Interviewer: What is the target?

Designer: The N-terminal domain-containing region of a bacterial GspE, a type II secretion system protein.

Interviewer: Here is the target sequence: MEQEFNPQFQKIGDILVHEGKISDSQLNSALAEQKVRKEKLGTVLLDQGLITEEDLVKVYSMQLGYELASDEALFSADPEVVQTIPEDFARQNMVLALRKSDTTIVIAMEDPEDLVAIDSLKRLTSLNPEVLVASPSGLNRALDQIYGKIRQAGESRRSSRKYQNYFWR

And the starting nanobody: DVQLVESGGGVVQPGGSLRLSCVASGYTISDYKHGWYRQAPGKEREKVAHIGRNGGTLYADSAKGRFTISRDESKNTVYLQMNSLRPEDTAAYYCRAYSGLIGPDYWGQGTLVTVSS

Predicted complex (target, then binder):
């Protein structure tokens, strides 16, 4: 009888093999390179082109027990909730507010272990952060799209008012 | 090529101060998170101080009120100001630069701090 696989008790490499993202042979080769490079296994595998960023984030989600924020979740973020976090802060810390309740705010983060960013979010929002993990590229695309729309809407209103006053005075 | 070079360690009396420097090359310091870690003989390496990309800081309880992490982007350098040093602060101190859960994770080779009479 085979033992049930529990990702929270497994190394990243073993989860990647179990998920069919790499072979045992590819894992062993990457471990040998990791020993030489002194880098995280995930970074080695990314550089070798064997996994994607999304593959790695999903595996970390499984190992660490953080819920994954899918691209769909990121692009569905509520603009009113997003605006509670200044754009500069969101980009520098690689975070995106998704939704909130009276007491909590759900935050997608590149690094869910970034306690400094989490503490800052708690102070900024006066809410308890609930953290999801998201890929860096997914976050960058969502930040660009959502904050871009907010800026464009704000610039259009300001530009229209400024342009109306200038030319029709 | 990324390198982190720590300096500023030495021997100091209890109650004294030291300023550690971590000179970074091969990357822009504001693109990374940084931490100072220490490892005393026979003990596990432990985080002492952390500075995020936005300049926010966090300290281990053993360091609060005595140590200050900072950075100077113009010199591409991260600092640890250590005040009111105690014998239990004796350790090798390491600078770490990392981008997050995914991506590069770099360590310096360490600088030794000895606090003794």
């Amino acid at each position: 009888m085979e033992q049930e696989f529990n990702p929270q008790f497994q190394k990243i490499g073993d989860i990647l093999v179990h998920e069919g993202k790499i072979s045992d042979s590819q894992l062993n080769s990457a471990l040998a390179e990791q020993k030489v490079r002194k880098e995280k296994l995930g970074t080695v595998l990314l550089d070798q082109g064997l996994i994607t960023e999304e593959d790695l984030v999903k595996v970390y989600s499984m190992q660490l027990g953080y819920e994954l924020a899918s691209d769909e979740a990121l692009f569905s973020a509520d603009p009113e909730v997003v605006q509670t976090i200044p754009e500069d802060f969101a980009r520098q810390n690689m975070v995106l507010a998704l939704r909130k309740s009276d007491t909590t705010i759900v935050i997608a983060m590149e690094d869910p272990e970034d306690l400094v960013a989490i503490d800052s979010l708690k102070r900024l929002t006066s809410l308890n952060p609930e953290v999801l993990v998201a890929s860096p590229s997914g976050l960058n695309r969502a930040l660009d799209q959502i904050y871009g729309k907010i800026r464009q809407a704000g610039e259009s209103r300001r530009s229209s008012r400024k342009y109306q006053n200038y030319f029709w005075r | 090529d990324v390198q982190l070079v720590e300096s500023g360690g030495g021997v100091v009396q209890p109650g004294g101060s030291l300023r550690l420097s971590c000179v970074a090359s091969g990357y822009t310091i504001s693109d990374y998170k940084h931490g100072w870690y220490r490892q005393a003989p026979g003990k596990e390496r432990e985080k002492v101080a952390h500075i995020g990309r936005n300049g926010g800081t966090l300290y281990a309880d053993s360091a609060k009120g005595r140590f200050t992490i900072s950075r100077d982007e113009s010199k591409n350098t991260v600092y640890l100001q250590m005040n009111s040093l105690r014998p239990e602060d004796t350790a090798a101190y390491y600078c770490r630069a990392y981008s997050g859960l995914i991506g590069p994770d770099y360590w310096g080779q360490g600088t030794l701090v000895t606090v003794s009479s």

What is the site like?

Designer: It combines helices, loops and a short stretch of strand, with both charged and hydrophobic side chains. We number residues sequentially along each chain, without an antibody scheme. All structures and outcomes here are computed, and none is confirmed by experiment. Each mutant is built on the best design so far, the incumbent, and compared with it.

Interviewer: What does I102L, in the binder's CDR3, do?

Designer: It comes out behind in the prediction. Neither the starting design nor this mutant has a reliably placed binding pose, so contacts cannot explain the difference.

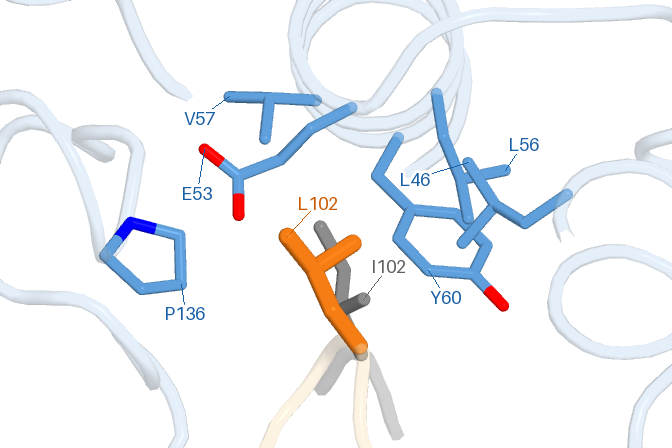
I102L near target L56, V57 and Y60, with the old side chain gray, the new one orange and target residues blue. Each close-up shows one of several predicted models, with close polar atoms joined by dashes; some don't hold up in repeat predictions, and the text doesn't count them.

Interviewer: And G100Q, L101W and I102V together in CDR3?

Designer: Predicted affinity decreases. The pose is still uncertain, and no single mutation can be blamed. The starting design remains the incumbent.

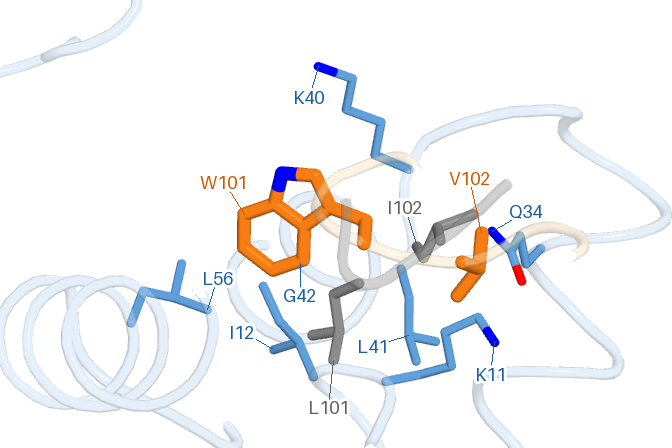
L101W and I102V near target K40, L41 and L56, with the old binder laid onto the new pose.

Interviewer: What about L58V, in CDR2?

Designer: This mutant is expected to be a stronger binder, and becomes the incumbent. A defined pose now emerges, with V58 resting against target L115 and V116. The shorter, branched side chain may fit those hydrophobic helix residues better, though there is no dependable leucine pose for comparison.

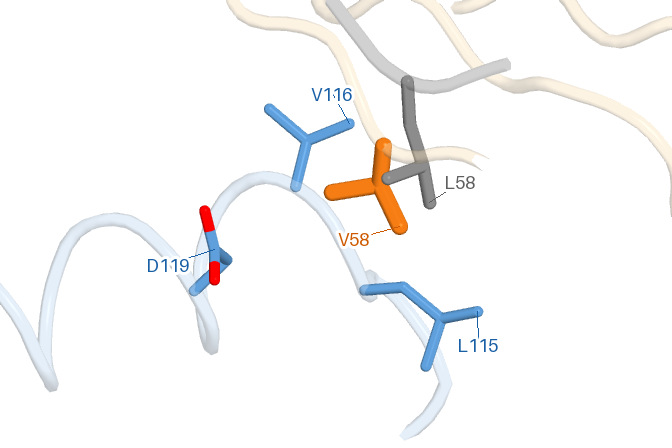
L58V beside target L115, V116 and D119.

Interviewer: How does L101H fare?

Designer: Predicted affinity decreases sharply. In the incumbent, L101 hydrogen bonds through its backbone to target K40 and E110, and lies against Y60 and E110. With histidine, the pose becomes uncertain. A polar ring is probably a poor substitute for leucine against the tyrosine.

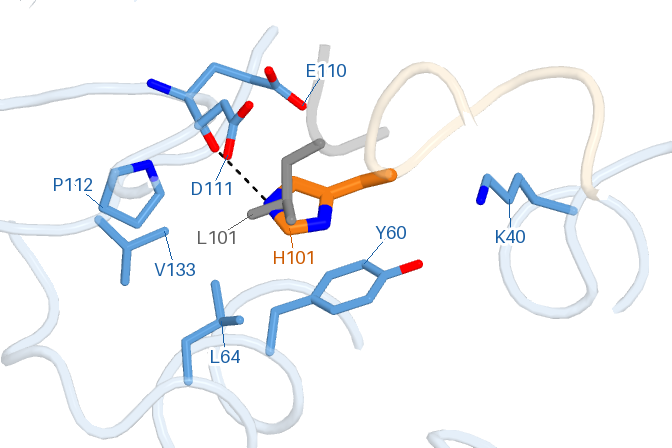
L101H with target K40, Y60 and E110.

Interviewer: What happens with G103L, further along CDR3?

Designer: It comes out far behind in the prediction. G103 only grazes target K40 and T43, yet leucine there leaves no reliable pose. The loop may need glycine's small size or its backbone freedom.

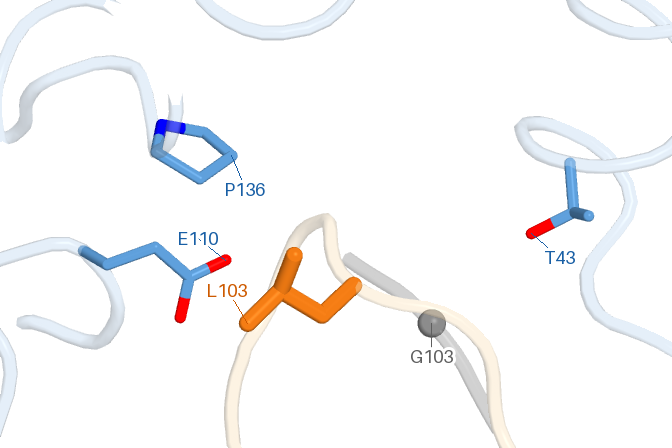
G103L near target T43, E110 and P136.

Interviewer: And G56N, in CDR2?

Designer: That is expected to reduce affinity. G56 just brushes target V116, and with asparagine the binder's placement is unclear. Crowding is possible, but the contacts do not establish a cause.

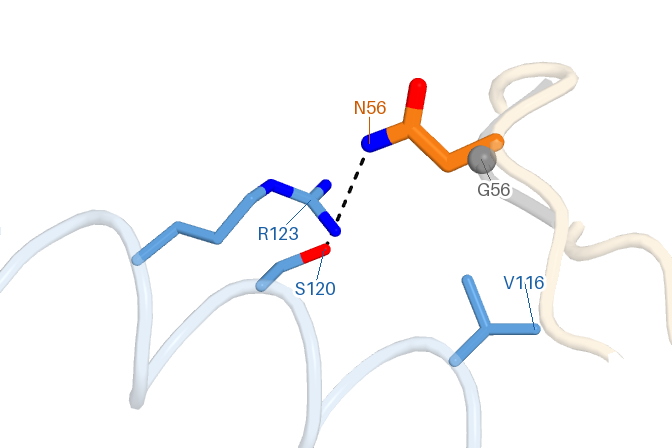
G56N near target V116, S120 and R123.

Interviewer: What does I102L do now that V58 is present?

Designer: The predicted effect is positive, and the mutation is kept. I102 sat against target L56, V57 and Y60, with a backbone hydrogen bond to E110. L102 gives up that bond but keeps the packing and also reaches E53 and P136. Elsewhere, binder H50 gains contact with target L115, while binder D105 loses its salt bridge to target K40. Leucine seems to fill this largely hydrophobic patch better. The same mutation lost on the starting design, so its value depends on the background.

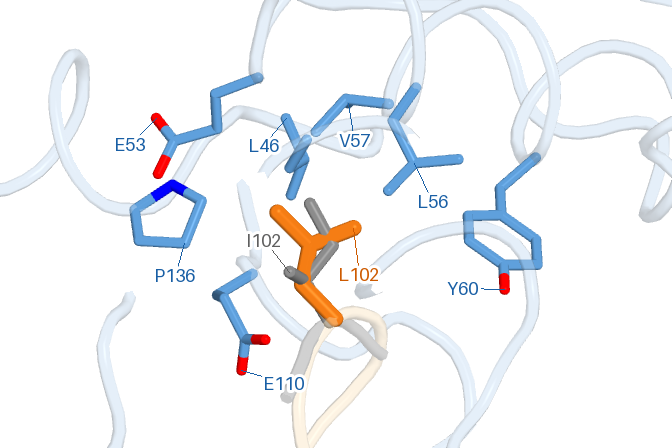
I102L among target E53, L56, V57, Y60 and P136.

Interviewer: What about G100P, L101P and L102R together?

Designer: The mutant is expected to be a much weaker binder, and has no dependable pose. G100 only skimmed target K40, E110 and D111, but both leucines were well engaged. Prolines restrict the backbone and cannot donate its hydrogen bonds, while arginine brings charge to a hydrophobic patch. Any of these could contribute.

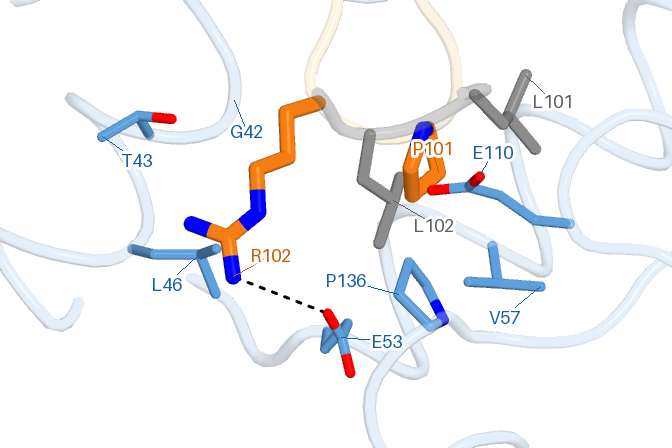
L102R and L101P near target E53, V57, E110 and P136.

Interviewer: How about Y98R, in CDR3?

Designer: Predicted affinity increases, making this the incumbent. Y98 made only glancing contact with target D111 and E113, whereas R98 forms a salt bridge with D111. A long, positive side chain appears to suit this acidic loop.

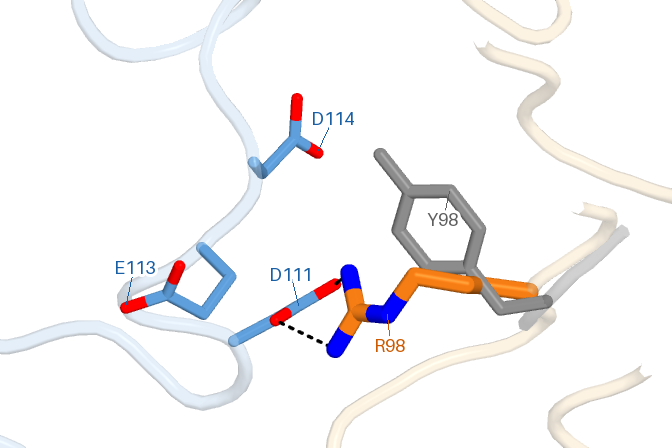
Y98R beside target D111, E113 and D114.

Interviewer: And L101K, L102Y and P104D as a set?

Designer: The predicted effect is strongly negative. K101 loses leucine's backbone hydrogen bonds and its contact with target P112, and hardly reaches Y60 or E110. Y102 touches the same residues as L102. D104 forms a salt bridge with target K40, where proline had no lasting contact. The pose shifts, with binder R96 and R98 engaging target E113, and R98 hydrogen bonding to Y60. These gains apparently cannot offset the disruption around 101, though no mutation is isolated here.

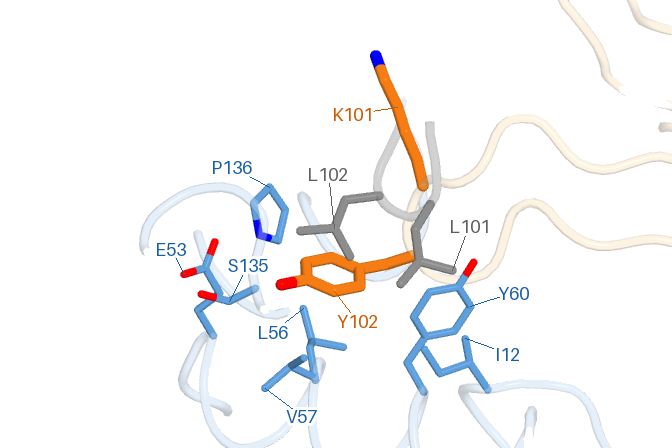
L102Y and L101K with target L56, V57, Y60 and P136.

Interviewer: What does N54D do in CDR2?

Designer: Predicted affinity is essentially unchanged, so the incumbent keeps N54. Neither residue holds a steady contact with the target. Binder K47 loses its salt bridge to target E113, with little apparent net cost.

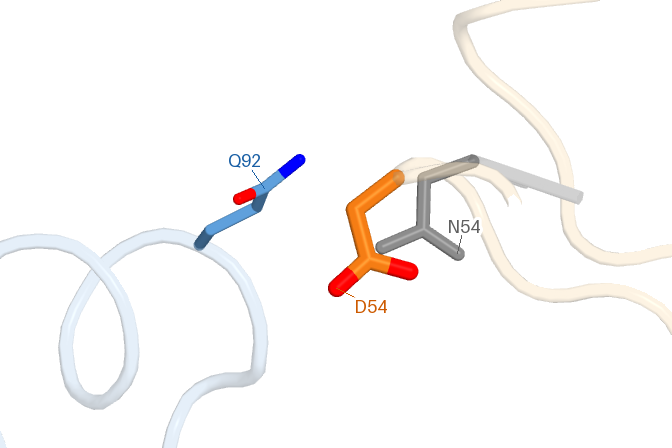
N54D near target Q92.

Interviewer: And R98G?

Designer: It is expected to reduce affinity greatly. The salt bridge to target D111 disappears, and glycine makes no stable contact. Binder L101 also trades contact with target P112 for D111. Losing the charge may be the cause, although glycine could also loosen the loop.

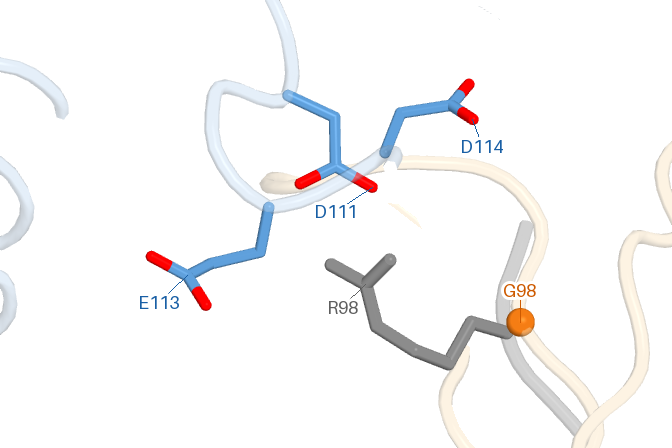
R98G beside target D111, E113 and D114.

Interviewer: How does L101H fare with L102 and R98 in place?

Designer: It again comes out far behind in the prediction, this time with a readable pose. H101 retains the backbone hydrogen bonds and the contacts with target Y60 and E110, but loses P112. Binder L102 slips off target V57, and binder R98 replaces K47 in pairing with target E113. Since the backbone bonds survive, leucine's shape and hydrophobicity probably matter in themselves.

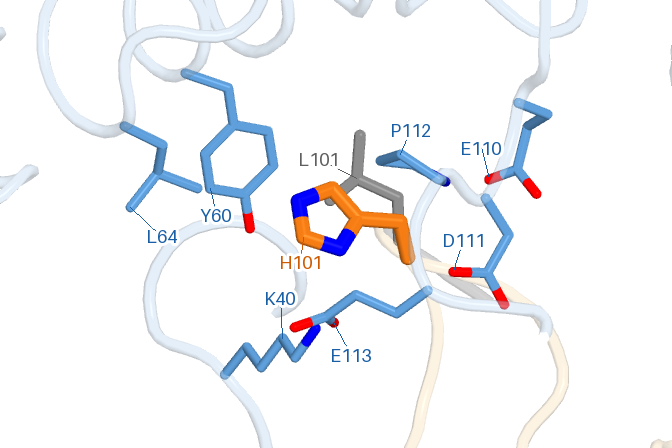
L101H with target K40, Y60, E110 and P112.

Interviewer: What about R98Q?

Designer: Predicted affinity decreases steeply. Glutamine only brushes target D111, with no salt bridge. Binder L101 again swaps target P112 for D111, and binder K47 loses its bridge to target E113. Tyrosine, glycine and glutamine all trail arginine, which suggests that positive charge is what counts here.

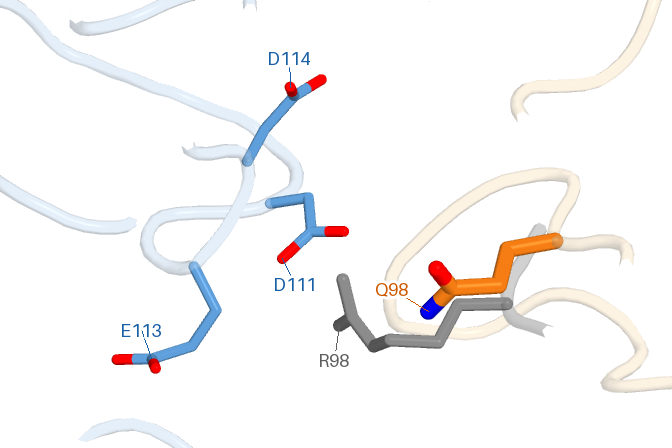
R98Q beside target D111, E113 and D114.

Interviewer: And S30R in CDR1, with S99D and L102F in CDR3?

Designer: Together they are expected to enhance affinity, and all three are kept. Positions 30 and 99 have no steady target contact before or after. F102 retains leucine's contacts, adds target E110 and S135, and restores the backbone hydrogen bond to E110. Binder L101 also reaches target L64. The larger ring plausibly fills the patch more fully, but it is never tested alone, and the charged substitutions could act indirectly.

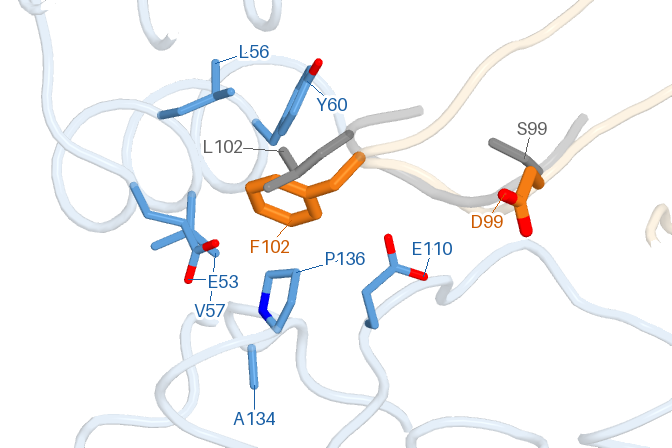
L102F and S99D with target L56, V57, Y60, E110 and P136.

Interviewer: Which design is best overall?

Designer: That one, which differs from the start by S30R, L58V, Y98R, S99D and I102F. It comes out far ahead of the start in the prediction, with a confidently modelled interface.

Its sequence is: DVQLVESGGGVVQPGGSLRLSCVASGYTIRDYKHGWYRQAPGKEREKVAHIGRNGGTVYADSAKGRFTISRDESKNTVYLQMNSLRPEDTAAYYCRARDGLFGPDYWGQGTLVTVSS

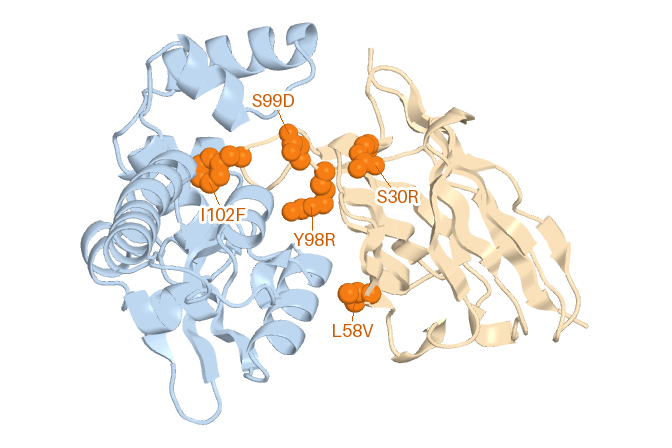
The whole final complex, with the target pale blue, the binder pale orange and side chains that differ from the start as orange spheres.

Interviewer: So what does this target want from a binder?

Designer: The predictions favor hydrophobic packing flanked by positive charge. In CDR3, they favor leucine at 101 against target Y60 and L64, and a sizeable hydrophobic residue at 102, leucine or probably phenylalanine, against target L56, V57, Y60 and P136. The backbone from 101 to 103 hydrogen bonds to target K40 and E110. In CDR2, valine at 58 covers target L115 and V116.

The target's acidic loop favors arginine at binder position 98, paired with D111. Binder K33 also pairs with target D111 and D114, and binder K47 with target E113, though neither lysine is tested by mutation.

The predictions argue against histidine at 101, neutral residues at 98, and replacing the glycines at 56 and 103 with larger residues. The combinations that put proline or positive charge within 100 to 102 also fare poorly, so that stretch looks best kept uncharged, with its backbone free to hydrogen bond.